Nanobody design against an Actinomycetota PUA domain-containing protein

The target is a PUA domain-containing protein from Actinomycetota, possibly a single domain of it. Its sequence is: MPHNRNLSARKLWIAFAAQHSGSVVVDDGARTALIERNTSLLHAGIVEVHGDFVAGDTVEIKDMRDVVFARGMVSVDAVQASAAAGRHSSELPDGVVTELVHRDDLVILLNTK

The site combines a helix near the N-terminus with a strand near the C-terminus. The starting binder is a 122-residue nanobody: EVQLQASGGGFVQPGGSLRLSCAASGATFGFIGMGWFRQAPGKEREFVSAIRGPGGPSHYYADSVKGRFTISRDNSKNTVYLQMNSLRAEDTATYYCAWSEQVSPTLVYLYWGQGTQVTVSS

Here is the predicted structure of the unmutated complex.
């Protein structure tokens, strides 16, 4: 199988090595889409934005119970993320992509208990 | 259904050494790496070290542990070791092993095990 070794290394970096610079809380629909459908995290699914981060930073992704279930690299800074939170693509300022975290930049965290 | 068993923690004086083990059970064909995190009371869990599965540069360390900690893997067992030398009080934490699995071209899961306590105190 041809494999993107950069993608595997990127995923391991996001999962293990990258320091996180804040967090976002997502709604139940977004949580389900991320875990079950392997989608990108859209601004429309964001409920809260916490911390100070810049584009390319890694953030923790939490559910509505404040439980971290994923990590991902963000496409915008915290100010833009806060302004875009909850907005669908038609509501976003020109030049702001609809995805906060692309699926290639996202890792799901599971407990083994 | 990966299950992780971390062991090897304990009490040690500054400058001492410990070796942690993490055994993974439950076969997976998507393994891409294992590693260690740690968490001290009142602090966030932080990365310590990781070892990549087959195919390329394979060892990662947090800056705070480089030169003191060595991660290794027993290829005949699904077991990863963390040799911790020159231990300091700041290394006191619960140490967690983690297993990463790629389940599709773009989907990676990271599984957490239960922790083992490391206490460094004079």
């Amino acid at each position: 199988m041809p494999h993107n070794r950069n993608l595997s290394a990127r995923k391991l970096w996001i999962a293990f090595a990258a320091q996180h610079s804040g967090s976002v809380v997502v709604d139940d629909g977004a949580r389900t889409a991320l875990i079950e459908r392997n989608t990108s995290l859209l601004h429309a699914g964001i409920v809260e934005v916490h911390g100070d981060f810049v584009a390319g930073d890694t953030v923790e992704i939490k559910d509505m119970r404040d439980v971290v279930f994923a990590r991902g690299m963000v496409s915008v800074d915290a100010v833009q993320a806060s302004a875009a939170a909850g907005r669908h693509s038609s509501e976003l300022p020109d030049g702001v992509v609809t995805e906060l975290v692309h699926r290639d930049d996202l890792v799901i965290l599971l407990n083994t208990k | 259904e990966v299950q992780l068993q971390a062991s090897g923690g304990g009490f040690v004086q500054p400058g001492g050494s410990l070796r942690l083990s993490c055994a993974a059970s439950g076969a997976t064909f998507g393994f891409i790496g294992m590693g260690w995190f740690r968490q001290a009371p009142g602090k966030e869990r932080e990365f310590v070290s990781a070892i990549r599965g087959p195919g390329g540069p394979s060892h990662y360390y947090a800056d705070s542990v480089k030169g003191r900690f060595t991660i290794s893997r027993d290829n005949s067992k699904n077991t990863v070791y963390l040799q911790m030398n020159s231990l300091r009080a700041e290394d006191t934490a619960t140490y967690y092993c983690a297993w990463s699995e790629q389940v599709s071209p773009t989907l990676v899961y990271l599984y957490w095990g239960q922790g083992t306590q490391v206490t460094v105190s004079s």

Numbering runs sequentially along each chain, without an antibody scheme. Target residues are labelled as such, and all others are the binder's. Every structure and effect on binding here is computed, with no laboratory measurement behind it.

Initially, CDR1, CDR2 and framework side chains cover target Leu12 and Phe16 on the helix, while CDR3 pairs its backbone with the target strand.

1. The first variant carries p.Ile32Val in CDR1, where isoleucine rests against target Leu12. It is a poorer predicted binder and has no reliable placement on the target. Valine is one carbon shorter and may cover the leucine less well.

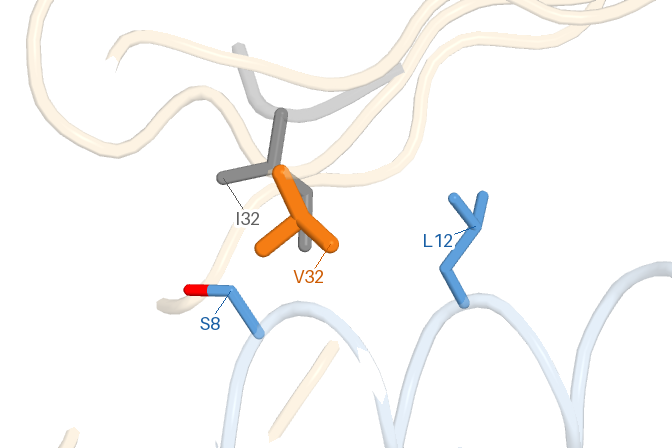
Position 32 in p.Ile32Val near target Ser8 and Leu12, with the old side chain gray, the new orange and target residues blue. Only one of the repeated predictions is pictured each time, with dashes for its possible hydrogen bonds; the text counts only contacts that most of the models share.

2. In p.Gly33Ser, a CDR1 glycine that grazes target Leu12 acquires a hydroxyl side chain. This is expected to reduce affinity, and the docking becomes uncertain. The loop may need glycine's small size or backbone freedom.

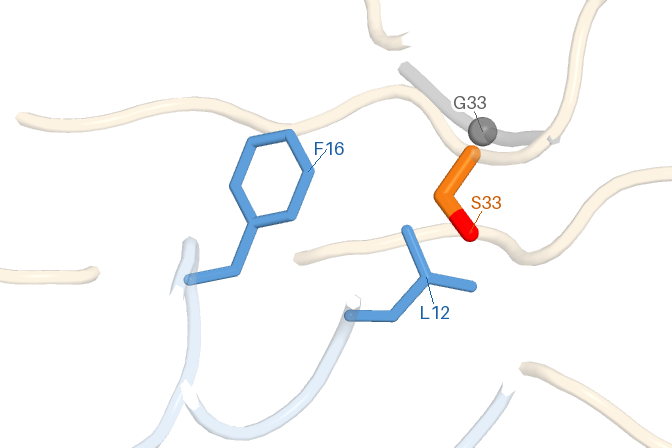
The p.Gly33Ser variant laid onto the earlier pose, with target Leu12 and Phe16.

3. Gly35 of CDR1, in marginal contact with target Phe16, is replaced in p.Gly35Val. The result is a predicted loss, with no dependable binding geometry. Glycine plausibly leaves room for the target's ring, which a larger residue would crowd.

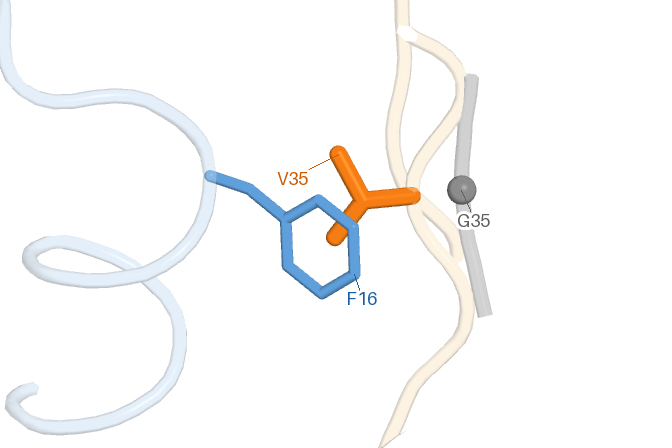
The p.Gly35Val variant superimposed on the earlier pose, beside target Phe16.

4. The mutation p.Ile32Asn puts an amide in place of the isoleucine lying against target Leu12. It is predicted to impair binding and leaves the complex poorly defined. A polar group is probably a weak partner for leucine's hydrocarbon surface.

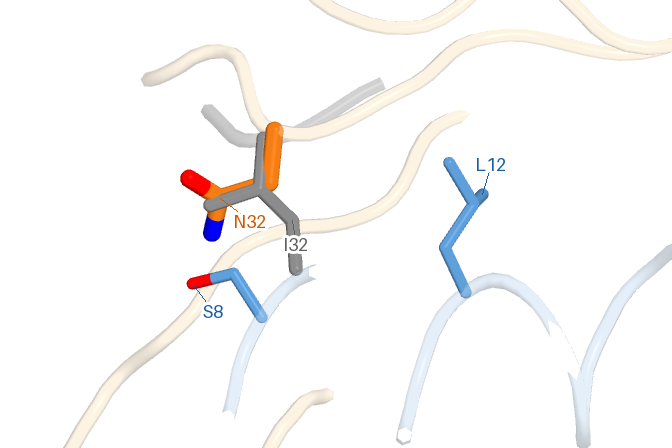
The p.Ile32Asn mutation near target Ser8 and Leu12.

5. This variant combines p.Arg52His in CDR2 with p.Ser104Thr, p.Val108Ala and p.Tyr111Asn in CDR3. Arg52 contacts target Leu12, and Ser104 skims target Asn38. Val108 meets target Lys11 and Val107 and pairs with the backbone of target Ile108, while Tyr111 covers target Leu110 and Thr112. The modelled interface deteriorates, and no trustworthy pose emerges. Lost nonpolar surface at 108 and 111 could contribute, but the mutations cannot be separated.

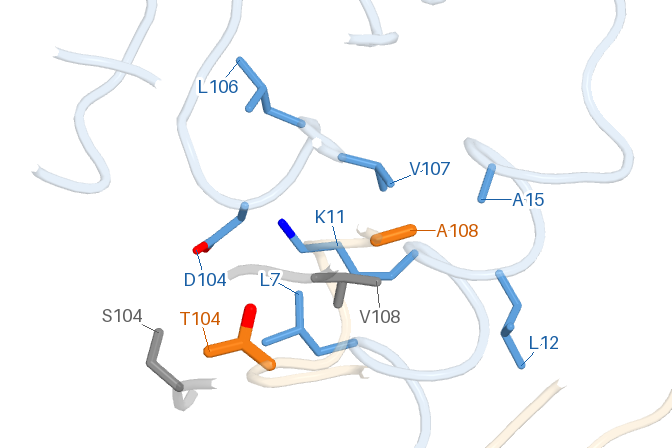
The p.Val108Ala and p.Ser104Thr mutations overlaid on the earlier pose, near target Lys11, Leu12 and Val107.

6. Next come p.Gly35Lys, p.Leu107Val, p.Tyr109Glu and p.Leu110Lys. Gly35 borders target Phe16, Leu107 touches target Asn38, and Tyr109 lies over target Ile108 and Leu110. Binder Leu110 contacts target Ala15, Phe16 and Leu109 and bonds to the strand's backbone. Together they are expected to reduce affinity, and the placement is unreliable. Burying charges in this nonpolar region is a likely cost, though no single mutation can be blamed.

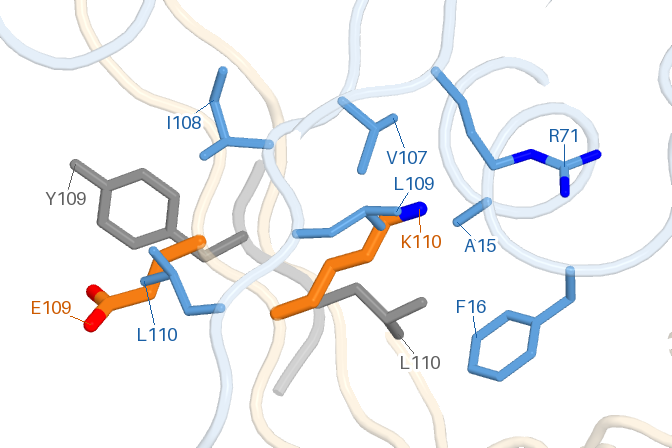
The p.Leu110Lys and p.Tyr109Glu mutations on the earlier pose, near target Ala15, Phe16 and Ile108 to Leu110.

7. Here p.Arg52Phe and p.Pro54Val in CDR2 accompany p.Ser100Ala and p.Val108Leu in CDR3. Arg52 touches target Leu12, Pro54 has no stable contact, Ser100 brushes target Leu12 and Phe16, and Val108 meets target Lys11, Val107 and Ile108. The modelled interface improves, making this the best design so far. Phe52 spans target Leu12, Trp13 and Phe16, Val54 reaches target Ser8 and Ala9, and Ala100 remains marginal. Leu108 contacts target Lys11 and Leu12, without the earlier backbone pairing. Broader hydrophobic coverage of the helix probably helps, but the credit belongs to the set.

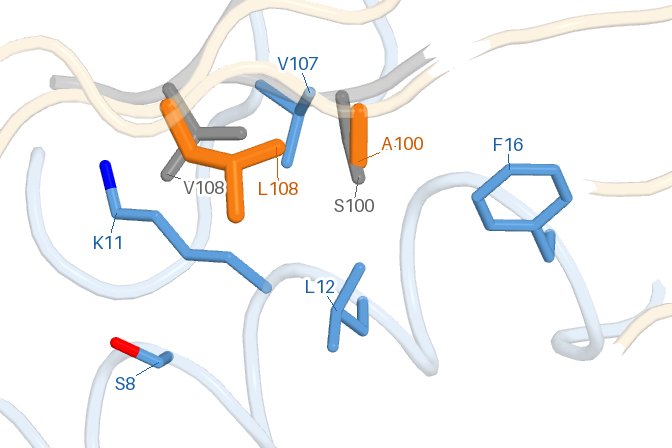
The p.Val108Leu and p.Ser100Ala mutations with target Ser8, Lys11, Leu12, Phe16 and Val107.

8. The new background receives p.Ile32Val, p.Gly33Val, p.Gly55Val and p.Tyr111Gln. Ile32 contacts target Leu12, Gly33 grazes target Leu12 and Phe16, Gly55 grazes target Ala9, and Tyr111 covers target Leu110 and Thr112. A large predicted loss follows, with no credible docking. Valine at 32 is already unfavorable alone in the starting design, and replacing the glycines may add crowding.

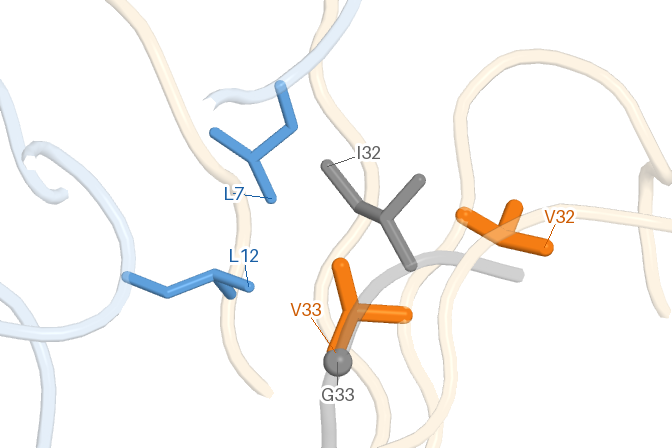
The p.Gly33Val and p.Ile32Val mutations near target Leu7 and Leu12.

9. In p.Leu108Gln, the leucine against target Lys11 and Leu12 becomes a polar residue of similar size. This is a much poorer predicted binder, whose position cannot be established. The contact seems to need hydrophobic character as well as bulk.

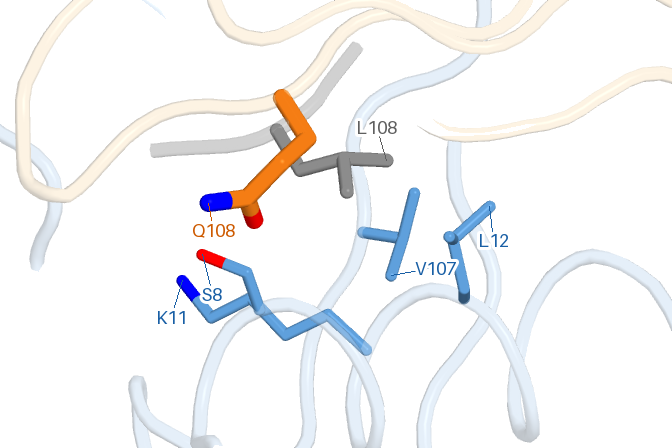
The p.Leu108Gln mutation among target Ser8, Lys11, Leu12 and Val107.

10. The mutation p.Thr106Asn alters a CDR3 residue that touches target Leu7, bonds through its backbone to target Lys11 and hydrogen bonds to target Asn38. It is expected to enhance affinity greatly and becomes the best design so far. The pose shifts, with Asn106 keeping a bond to target Asn38 and pairing with the backbone of target Ile108. Ala100 settles against target Phe16, Leu107 gains target Ile108 and Leu110, and Glu44 leaves the like-charged target Glu60. Leu108 gives up target Lys11, and Tyr109 gives up target Ile108. The benefit probably comes from reseating CDR3 along the strand.

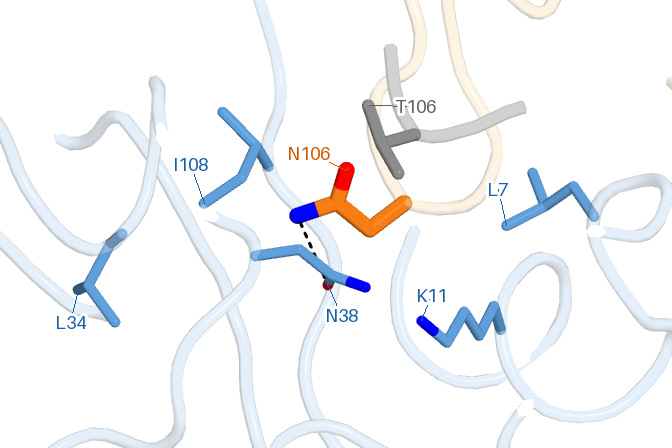
The p.Thr106Asn mutation, with the old binder laid onto the new pose, near target Leu34, Asn38 and Ile108.

11. Leu107, now against target Ile108 and Leu110, is exchanged in p.Leu107Met. Predicted binding is essentially unchanged, so leucine stays. Methionine keeps these contacts and also reaches target Ile35, suggesting that either hydrophobic side chain suffices.

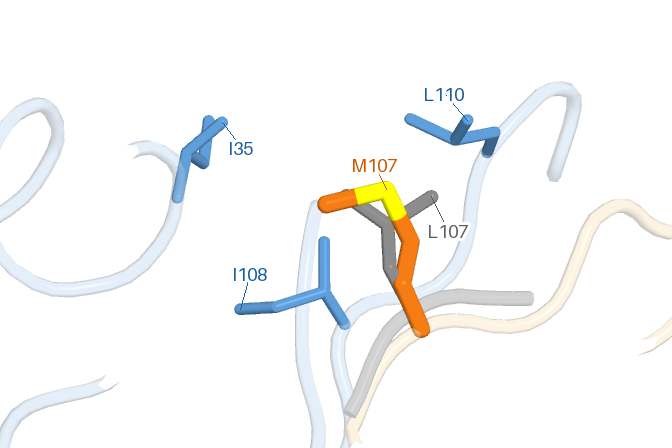
The p.Leu107Met mutation with target Ile35, Ile108 and Leu110.

12. With p.Leu108Glu, a carboxylate replaces the leucine that now nestles among target Leu12, Val107 and Leu109 and pairs with the backbones of target Ile108 and Leu110. The modelled interface deteriorates sharply, and the pose becomes uncertain. A charge would probably shed water here without finding a compensating partner.

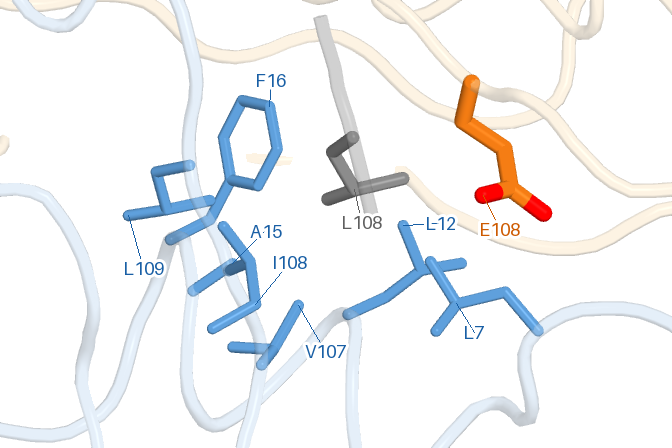
The p.Leu108Glu variant superimposed on the earlier pose, near target Leu12, Val107 and Leu109.

13. This variant joins p.Gly35Lys, p.Ala50Ile, p.Asn106Asp and p.Leu108Lys. Gly35 and CDR2's Ala50 lightly touch target Phe16, Asn106 bonds to target Asn38 and Ile108, and Leu108 sits between helix and strand. The combination is predicted to impair binding severely and yields no reliable complex. Crowding around target Phe16 and buried charge are both plausible, but their shares are unknown.

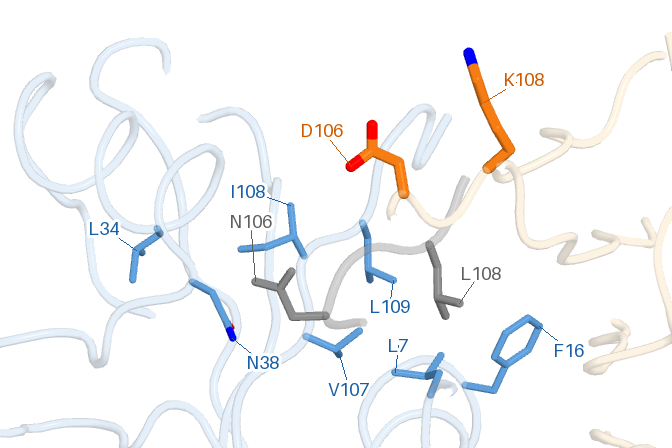
The p.Leu108Lys and p.Asn106Asp mutations on the earlier pose, near target Asn38 and Val107 to Leu109.

14. In p.Ile32Ser, a small polar residue replaces the isoleucine on target Leu12. The outcome is a predicted loss. Ser32 still touches that leucine, presumably with less hydrophobic surface, and framework Trp112 loses contact with target Lys113.

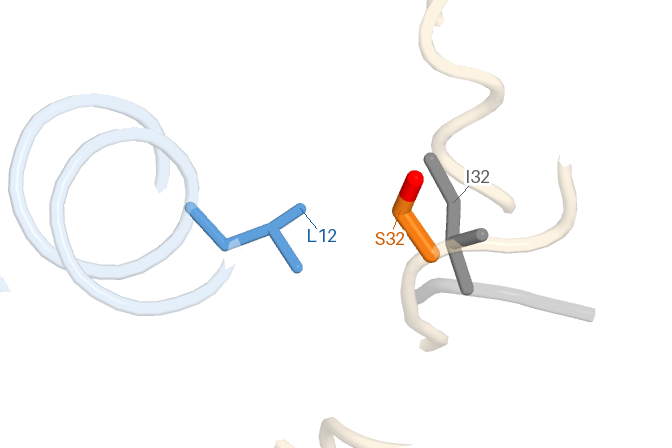
The p.Ile32Ser mutation beside target Leu12.

15. The mutation p.Ile32Gln offers target Leu12 a longer polar partner in place of isoleucine. It is expected to reduce affinity. The contact persists, but Trp112 loses its hydrogen bond to the backbone of target Asn111. Taken together, the substitutions at 32 suggest that both isoleucine's size and its hydrophobicity matter.

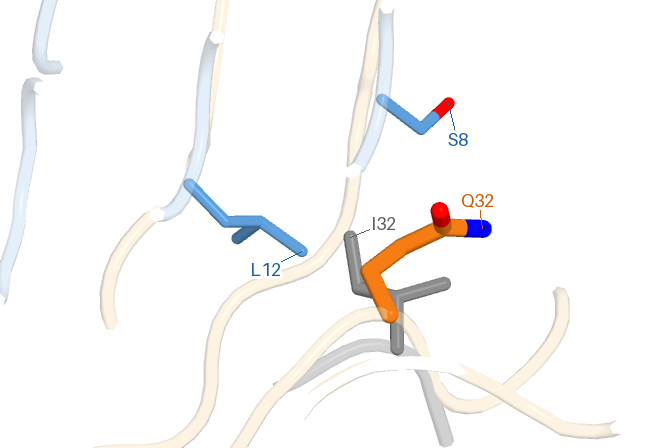
The p.Ile32Gln mutation near target Ser8 and Leu12.

16. The mutations p.Phe29Ser, p.Gly53Thr, p.Pro57Val and p.Pro105Thr span all three CDRs. Of the old residues, only Pro105 has a steady contact, a slight one with target Lys11. The variant is a poorer predicted binder. Contacts at these positions stay the same, yet Leu110 and Trp112 lose hydrogen bonds to target Asn111. Direct contacts do not explain this, and altered loop shape is only a possibility.

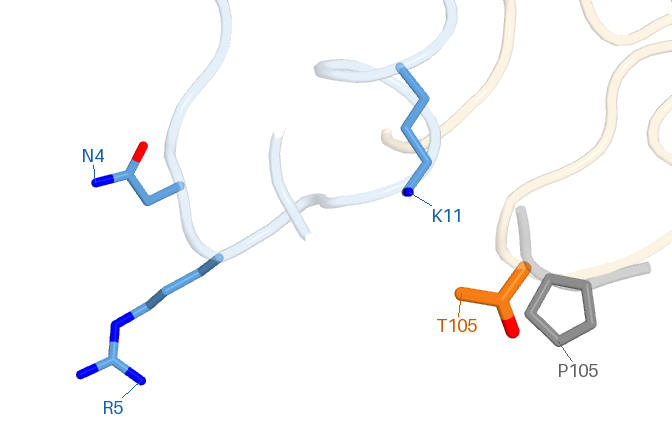
The p.Pro105Thr mutation with target Asn4, Arg5 and Lys11.

17. The reversion p.Leu108Val shortens the strand-paired residue lying among target Leu12, Val107 and Leu109. It brings a large predicted loss. Val108 touches target Lys11 and Val107 but misses target Leu12 and Leu109. Both it and Asn106 lose their backbone pairing, while Tyr109 and Leu110 lose their contacts with target Asn111. In this background, leucine's reach appears to hold CDR3 in register.

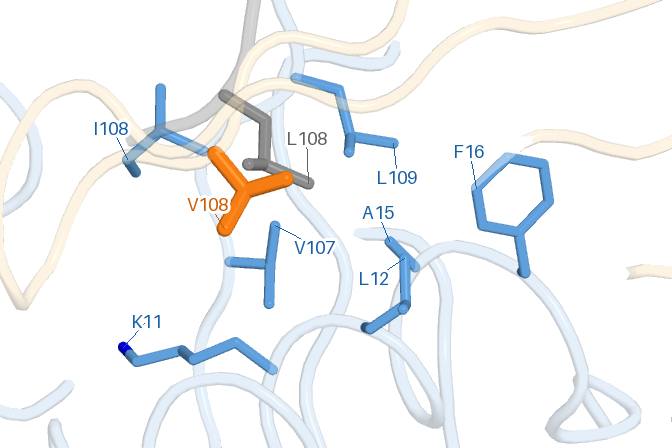
The p.Leu108Val mutation near target Lys11, Leu12, Val107 and Leu109.

18. In p.Tyr109Leu, an aliphatic side chain replaces the ring resting on target Leu110 and Asn111. This is predicted to improve binding, and the mutation is kept. Leu109 contacts target Leu110 and Thr112. Binder Leu110 trades its bond to target Asn111 for backbone bonds to target Thr112, which Tyr111 also now touches. Trp112 loses its contacts with target Lys113 and the backbone of target Asn111. The smaller residue may let the strands pair further along.

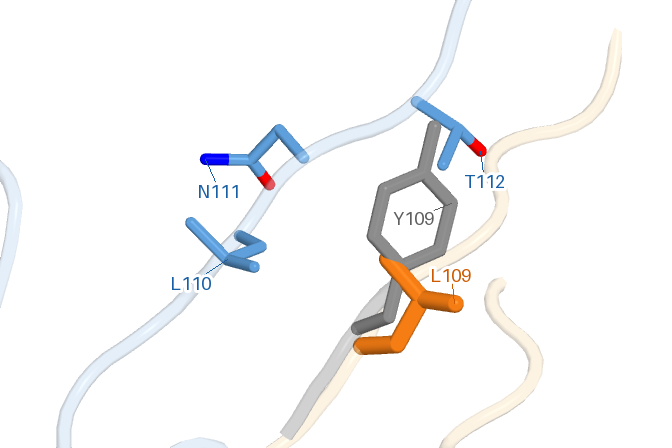
The p.Tyr109Leu mutation with target Leu110, Asn111 and Thr112.

Variant 18 is the best overall, a far better predicted binder than the start, with a confidently modelled interface. It carries p.Arg52Phe, p.Pro54Val, p.Ser100Ala, p.Thr106Asn, p.Val108Leu and p.Tyr109Leu: EVQLQASGGGFVQPGGSLRLSCAASGATFGFIGMGWFRQAPGKEREFVSAIFGVGGPSHYYADSVKGRFTISRDNSKNTVYLQMNSLRAEDTATYYCAWAEQVSPNLLLLYWGQGTQVTVSS

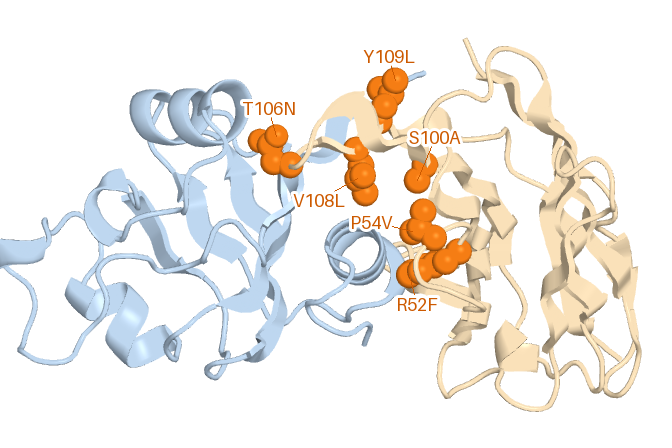
The final complex, target pale blue and binder pale orange, with side chains that differ from the start as orange spheres.

The predictions favor hydrophobic coverage of the target helix together with backbone pairing along the target strand. On the helix, Ile32 and Phe52 cover target Leu12, and Phe52 also reaches target Trp13. Phe37, Phe47, Ala98, Ala100 and Leu110 surround target Phe16. Gln102 and Glu44 add hydrogen bonds to target Ser8 and His20, respectively.

Along the strand, Asn106, Leu108 and Leu110 pair with target Ile108, Leu110 and Thr112. Asparagine is preferred to threonine at 106, and leucine to every alternative tried at 108. Position 107 accepts leucine or methionine, and 109 favors leucine over tyrosine. The predictions argue against polar, charged or shorter side chains at 108, polar or shorter ones at 32, and replacing the glycines at 33 and 35.